# Tuning a minibinder against a MarR family regulator

Target sequence: MEDSPVALRVNLALRELLALAHDVQIALARRLGLGATDVQALQHLAAGTPMGTVDLAHALKIRSASATVLVDRLEAAGHVRRDPHPRDGRRVTLVVSEAARVEVRAALAPLVDAITRLTDGLAPGQAEVVARFLGDTTEILRAYAAEPPDAG

Starting binder sequence: SFSRKLLYGQFFAPLFPENIEIAKIGIEIAELKANGEGDSEEVKELKKKLDELLKDKTEFFKEIYEDL

A model of the two together, with the target as the first chain:
């Protein structure tokens, strides 16, 4: 059975897009002058509830001693600081510095600007089709990655 | 703009399931505002949900949604 020529192009574009996600992470790390794990650490510290070093070790799937060394390095570089927890002084909270936030925004600006121009150029009907396809694809991938799928 | 702030967050921060829910709420608020419904009861309820989900998030993450 043959597929339509457009469907073949869509499938290839989807696979290439997914393959480039890792390269984008490498490029971000290079622009920041950081190792890949260092960037992942900053990303986790920026994304969720405040974390201590043990929480970060679990998120990165590394040993606590390795997380301590990584945090020391980021703190020495001025990217992270250790704060006491405001209501439990036995706990340490890791905070991404304002300087690091500015650097991250600057490193991502070319990518964000280009994607913004791309999405602003879509007609509303085109944008709806693209959003539906990407959303449906995302749910397919999420179900596959959850192996086995929830059979209910 | 919210769109650009969301893209910065999406390319920098991991999209955990709860963070995806927050983004969807933010997008829905932005859509209602664009349709002239920014003062609607629906936006008021969505902002309440958003505030509750954001209350324990880092300031860097909250910044994404600050202009809604």
């Amino acid at each position: 059975m043959e597929d339509s020529p457009v469907a073949l192009r869509v499938n290839l574009a989807l696979r290439e897009l997914l393959a480039l996600a890792h390269d984008v992470q490498i490029a971000l790390a290079r622009r920041l002058g950081l190792g890949a794990t260092d960037v992942q650490a900053l990303q986790h510290l920026a994304a969720g509830t405040p974390m201590g070093t043990v929480d970060l070790a679990h998120a990165l799937k590394i040993r606590s001693a390795s997380a301590t060394v990584l945090v020391d390095r980021l703190e020495a570089a001025g990217h992270v600081r250790r704060d006491p927890h405001p209501r439990d002084g036995r706990r340490v909270t890791l905070v991404v510095s304002e300087a690091a936030r500015v650097e991250v925004r600057a490193a991502l600006a070319p990518l964000v600007d280009a994607i913004t121009r791309l999405t602003d150029g879509l007609a509303p009907g085109q944008a709806e089709v693209v959003a539906r396809f990407l959303g449906d694809t995302t749910e397919i991938l999420r179900a596959y990655a959850a192996e086995p799928p929830d059979a209910g | 703009s919210f769109s650009r702030k969301l893209l910065y967050g999406q390319f920098f921060a991991p999209l955990f399931p709860e963070n995806i829910e927050i983004a969807k709420i933010g997008i829905e608020i932005a859509e209602l505002k664009a349709n002239g419904e920014g003062d609607s009861e629906e936006v008021k309820e969505l902002k309440k949900k958003l505030d509750e989900l954001l209350k324990d998030k880092t300031e860097f993450f909250k910044e994404i949604y600050e202009d809604l």

The target was a MarR family transcriptional regulator from Pseudonocardiaceae, and the binder was a 68-residue minibinder. The binder's first helix lay against a largely hydrophobic surface that included target L108, L111, V112 and I115. Its loops met the target stretch from Q43 to P50, and its fourth helix reached target R101.

All structures and effects described here were computed, with each outcome resting on a model's assessment of the interface and none on measurement.

## 1. Positions 11 and 14

The first variant changed F to L at position 11 and P to H at position 14. Binder F11 had rested on target L108, L111 and I115, and binder P14 on target Q43 and A47. For this pair, the model expected binding to rise, and the variant became the best design so far.

L11 kept target L108 and L111, while H14 lay against target H44 and made a backbone-to-backbone hydrogen bond with target Q43. Proline has no backbone NH to donate, so replacing it may have enabled that bond, although neither mutation was tested alone.

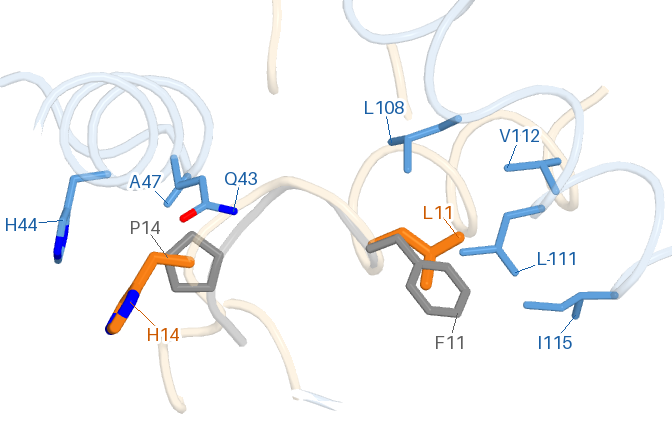
F to L at position 11 and P to H at position 14 near target Q43, H44, L108 and L111, with old side chains gray, new ones orange and target residues blue. The close-ups each come from a single predicted structure, whose polar contacts are dashed; the text counts only contacts that most of the models share.

## 2. Positions 7 and 61

Next came L to D at position 7 and F to M at position 61. Binder L7 had touched target V112 and I115, and binder F61 target A47 and G48. Together, the mutations strongly disfavored predicted binding and were dropped.

The model could not place this binder reliably, so its contacts were unknown. Burying a carboxylate against hydrophobic side chains is usually costly, but the methionine may also have contributed.

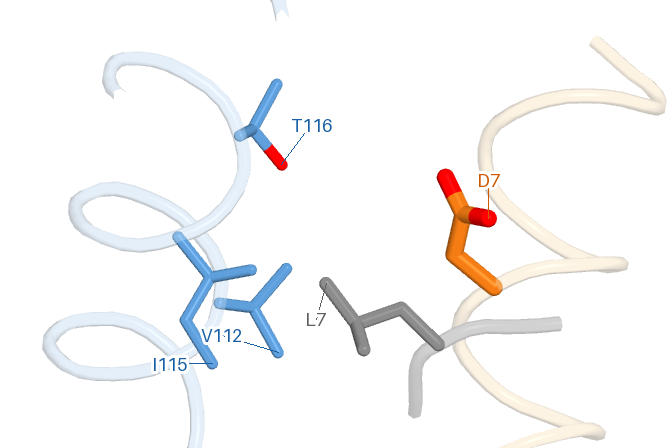
L to D at position 7, overlaid on the earlier design's pose near target V112, I115 and T116.

## 3. Position 16

This variant changed F to D at position 16, a loop residue that had leaned on target A47. The result was an improvement in predicted binding, and the mutation was carried forward.

D16 made no lasting contact with the target, while binder F12 gained a contact with target L108. Removing a bulky ring may have let the neighboring residues settle, but the contacts offered no firm explanation.

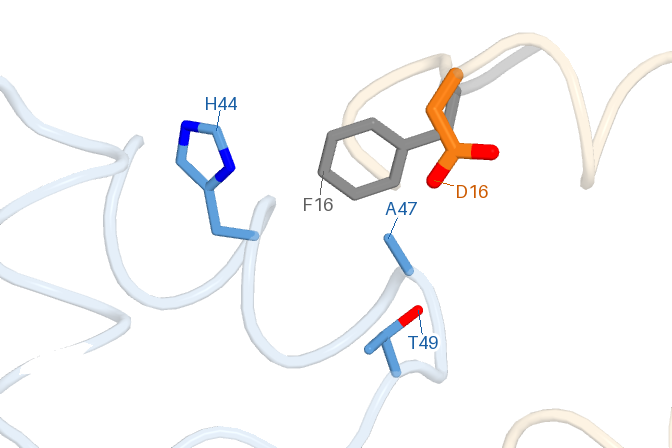
F to D at position 16, near target H44, A47 and T49.

## 4. Position 3

The mutation here was S to K at position 3, where the serine had no consistent target contact. The variant was predicted to bind about as well as the best design so far, and was not adopted.

K3 formed a salt bridge with target D120, while binder D56 lost touch with target R87. Exposed salt bridges often add little, probably because water already satisfies both charges.

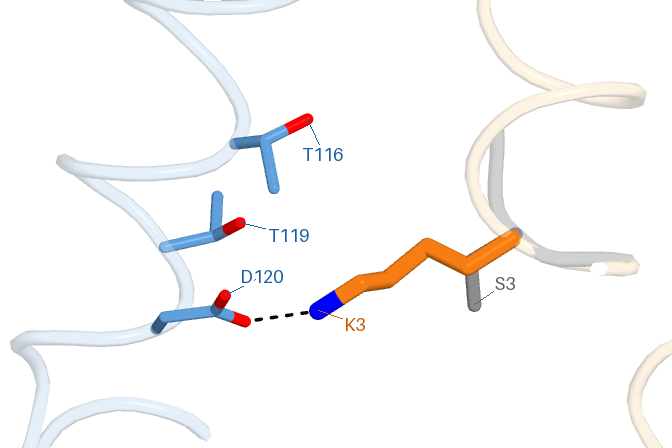
S to K at position 3, near target T116, T119 and D120.

## 5. Position 57

This variant changed K to S at position 57. The lysine had lain against target G48 and hydrogen-bonded to target T49. Predicted affinity was reduced, so the lysine stayed.

S57 still touched G48 but lost the bond to T49. Binder N19 and T58 also switched hydrogen-bond partners along the target backbone, suggesting that the substitution disturbed a wider network.

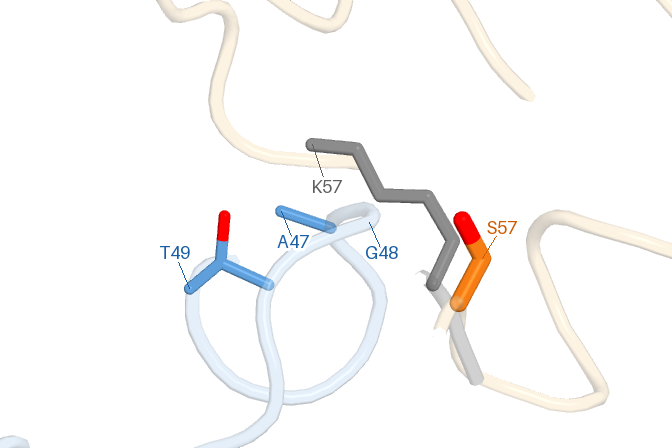
K to S at position 57, near target A47, G48 and T49.

## 6. Positions 13 and 19

This variant combined A to F at position 13 with N to Q at position 19. Binder A13 had nestled against target A46 and A47, and binder N19 had hydrogen-bonded to the A47 backbone. The model expected binding to fall sharply, and both were discarded.

F13 touched the same alanines, but Q19 only grazed target A47 and G48, without the hydrogen bond. Crowding by the ring or a misplaced amide could each have been responsible.

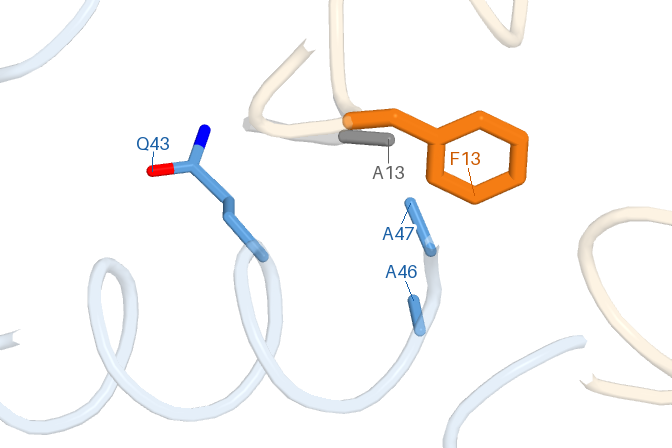
A to F at position 13, near target Q43, A46 and A47.

## 7. Position 12

The next mutation was F to I at position 12. The ring had sat among target L28, L42, Q43, A46, V104 and L108, with a backbone hydrogen bond to Q43. The change strongly disfavored binding in the model and was rejected.

I12 retained only target V104 and L108. The shorter, branched side chain apparently could not fill the pocket that the ring had spanned.

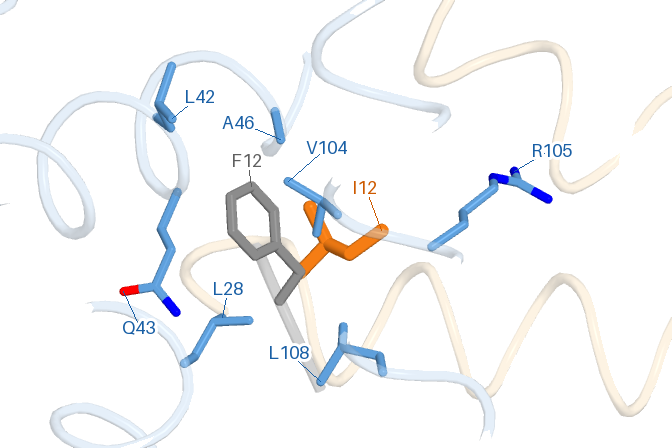
F to I at position 12, among target L28, L42, Q43, A46, V104 and L108.

## 8. Positions 11 and 57

This variant paired L to I at position 11 with K to E at position 57. In the best design so far, L11 touched target L108, L111 and I115, and K57 touched target G48 and T49. What followed was a large decline in predicted binding, and neither mutation was kept.

I11 lost target I115. E57 hydrogen-bonded to the target G48 backbone in place of T49, and binder N19 lost its bond to target A47. Altered packing, the reversed charge or both may have mattered.

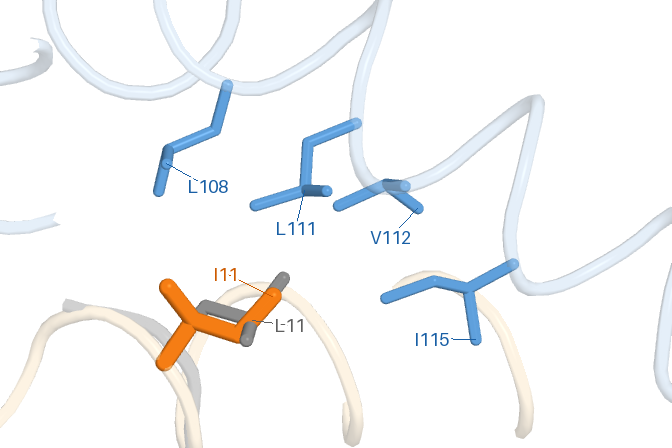
L to I at position 11, near target L108, L111, V112 and I115.

## 9. Positions 4 and 19

Here the mutations were R to Y at position 4 and N to L at position 19. Binder R4 had formed a salt bridge with target D113, and N19 had bonded to the target A47 backbone. The variant was predicted to be a far worse binder than the best design so far, and was set aside.

Y4 touched target V112 and hydrogen-bonded to D113, while L19 rested on target A47 and G48. Binder Y8 lost target A109 and V112. The added packing probably could not repay the lost salt bridge and backbone bond.

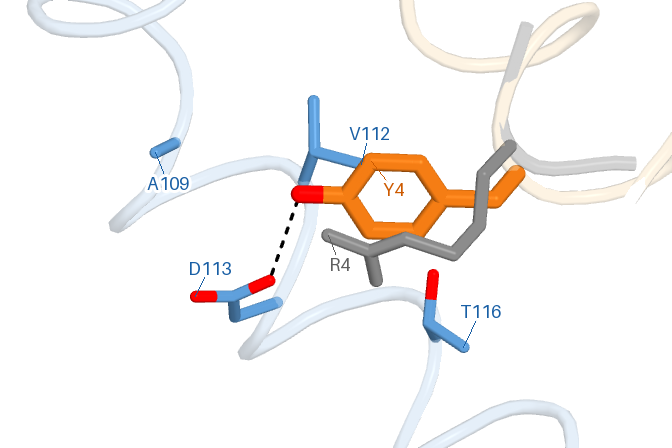
R to Y at position 4, near target A109, V112, D113 and T116.

## 10. Positions 11 and 16

This variant changed L to F at position 11, restoring the starting residue, and D to G at position 16. L11 had touched target L108, L111 and I115, while D16 had no regular partner. Modelled affinity was reduced, so L11 and D16 remained.

F11 reached the same residues, and G16 again had no stable contact. Binder L7 lost target I115, and binder K24 came close to the similarly charged target R142. The larger ring or a looser glycine loop might explain the drop.

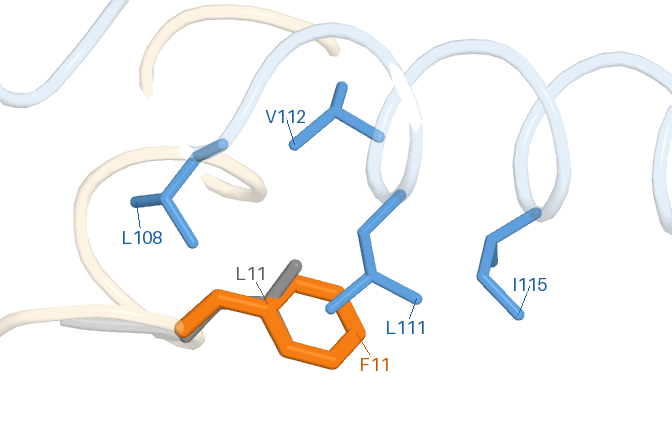
L to F at position 11, near target L108, L111, V112 and I115.

## 11. Position 57

The lysine contacting target G48 and T49 was changed again, with K to M at position 57. The model expected binding to fall steeply, and the variant was dropped.

M57 touched G48, but the T49 hydrogen bond disappeared, as did the bond from binder N19 to target A47. Methionine is long like lysine but lacks its charged amino group, so length alone seemed insufficient.

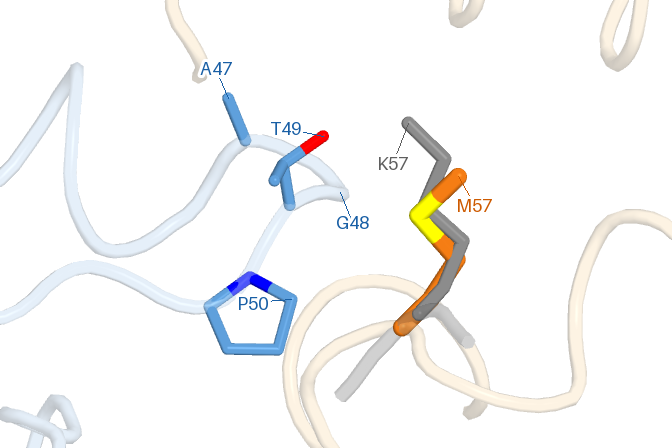
K to M at position 57, near target A47, G48, T49 and P50.

## 12. Position 7

This variant changed L to I at position 7, where leucine had bridged target V112 and I115. The mutation disfavored predicted binding and was not retained.

I7 touched only V112. Isoleucine branches closer to the backbone, which likely left it unable to reach I115 despite similar size and hydrophobicity.

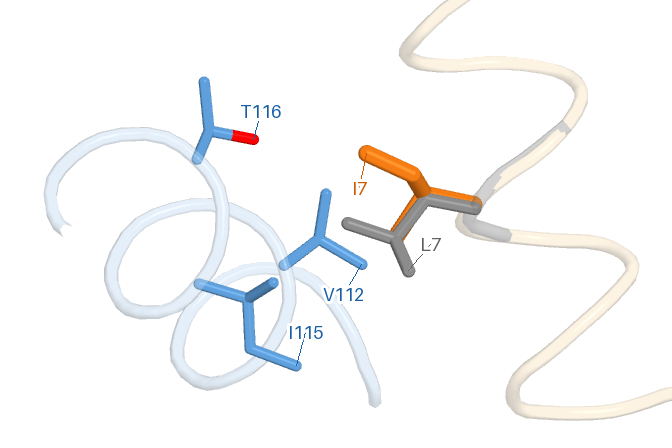
L to I at position 7, near target V112, I115 and T116.

## 13. Positions 13 and 61

The mutations were A to R at position 13 and F to L at position 61. Binder A13 had contacted target A46 and A47, and binder F61 target A47 and G48. Introducing them brought a large decline in computed binding, and both were abandoned.

R13 kept the alanine contacts, while L61 kept only G48. As with phenylalanine earlier, position 13 may have had too little room, but neither variant isolated that effect.

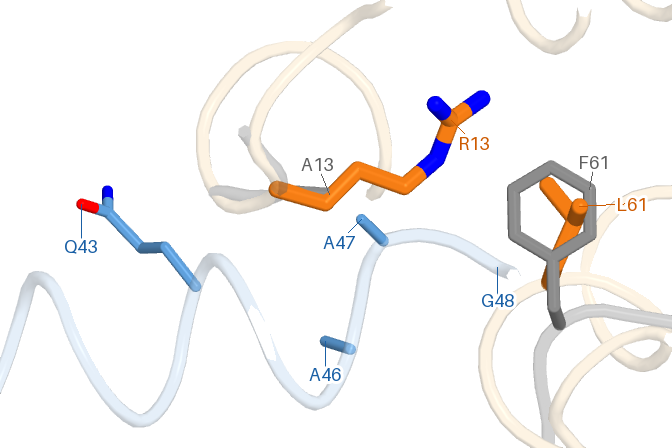
A to R at position 13 and F to L at position 61, near target Q43, A46, A47 and G48.

## 14. Position 57

This variant tried K to N at position 57, replacing the lysine beside target G48 and T49. It was modelled as a worse binder than the best design so far, which stayed unchanged.

N57 hydrogen-bonded to the G48 backbone, while binder T58 lost its own bond there. Every replacement at position 57 had now lost both the T49 bond and the bond from binder N19 to target A47, suggesting that lysine helped hold this region in register.

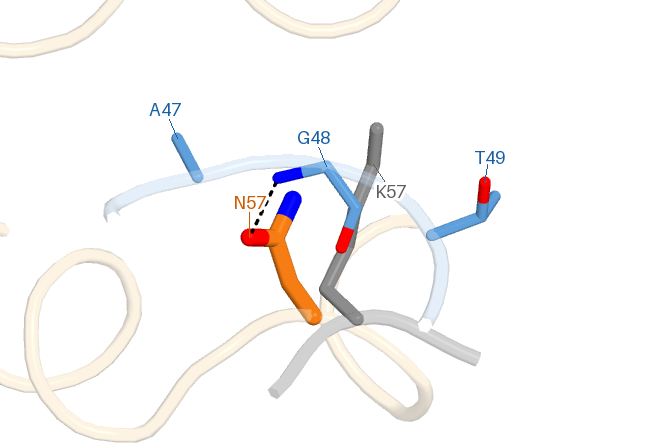
K to N at position 57, near target A47, G48 and T49.

## 15. Positions 9 and 60

This variant combined G to Y at position 9 with F to D at position 60. The glycine had no persistent target contact, and binder F60 had rested against target R101. Predicted affinity improved, and both mutations were carried forward.

Y9 lay against target A47 and hydrogen-bonded to its backbone, while D60 formed a salt bridge with R101. Either new interaction could have helped, as could removing a flexible glycine from a helix.

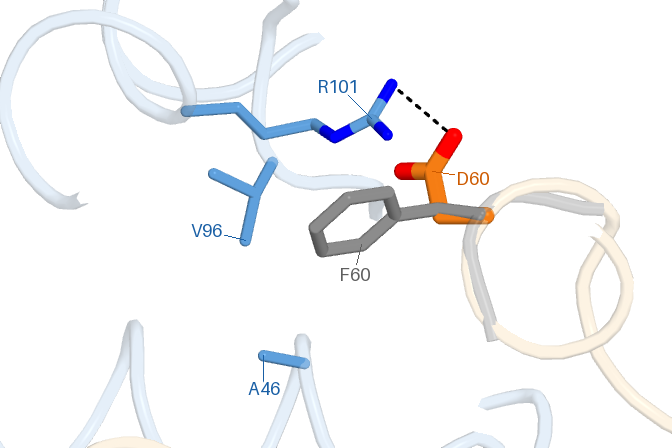
F to D at position 60, near target A46, V96 and R101.

## 16. Positions 32 and 59

The mutations here were L to K at binder position 32 and E to D at binder position 59. Neither original residue had a sustained target contact. The model expected binding to hold about level, and the pair was not adopted.

Neither new residue engaged the target, which probably explained the lack of effect.

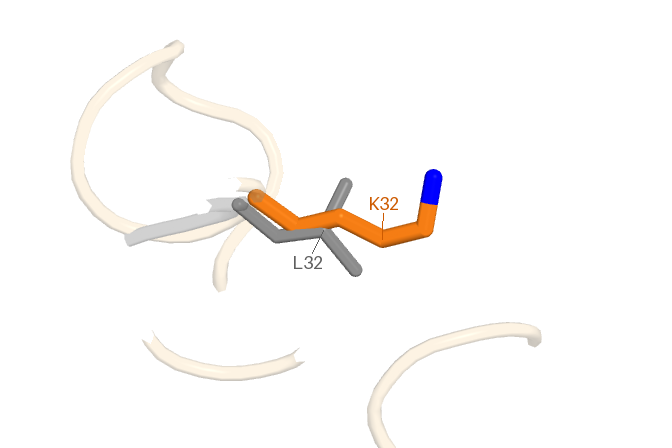
L to K at binder position 32, with no target residue close enough to be drawn.

## The best design and what the predictions favor

Variant 15 was the best overall, with a confidently modelled interface and far better predicted binding than the start. It carried G to Y at position 9, F to L at position 11, P to H at position 14, F to D at position 16 and F to D at position 60.

Final binder sequence: SFSRKLLYYQLFAHLDPENIEIAKIGIEIAELKANGEGDSEEVKELKKKLDELLKDKTEDFKEIYEDL

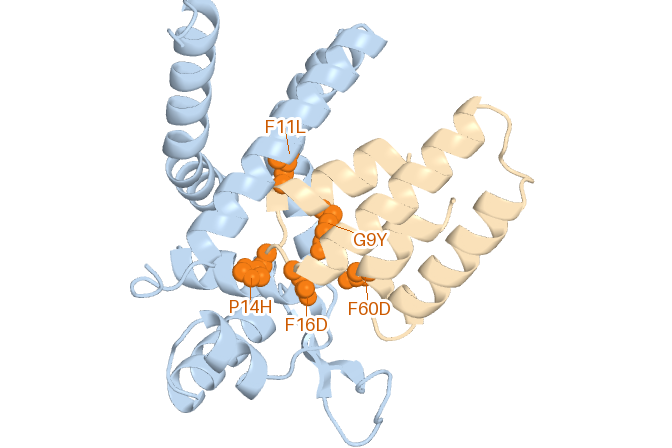
The whole final complex, with the target pale blue, the binder pale orange and the side chains that differ from the start as orange spheres.

The predictions favored a closely fitted hydrophobic face on the binder's first helix. F12 filled the pocket between target L28, L42 and V104, while L7, Y8 and L11 covered the surface from target L108 to I115. Isoleucine was a poor substitute at positions 7 and 12.

Along target Q43 to G48, the favored design made backbone hydrogen bonds through binder Y9, F12, H14, N19 and T58, with a small alanine at position 13. Lysine was preferred at position 57, although its bond to target T49 was absent from the final model. Aspartate was preferred to phenylalanine at position 16.

Around the rim, the favored design matched charges: binder R4 with target D113, binder D56 with target R87, and binder D60 and E63 with target R101. An extra salt bridge from position 3 brought no predicted gain. The predictions argued against shrinking F12 or replacing K57 and, less directly because those mutations came in pairs, against charge at position 7, bulk at position 13 and the loss of N19.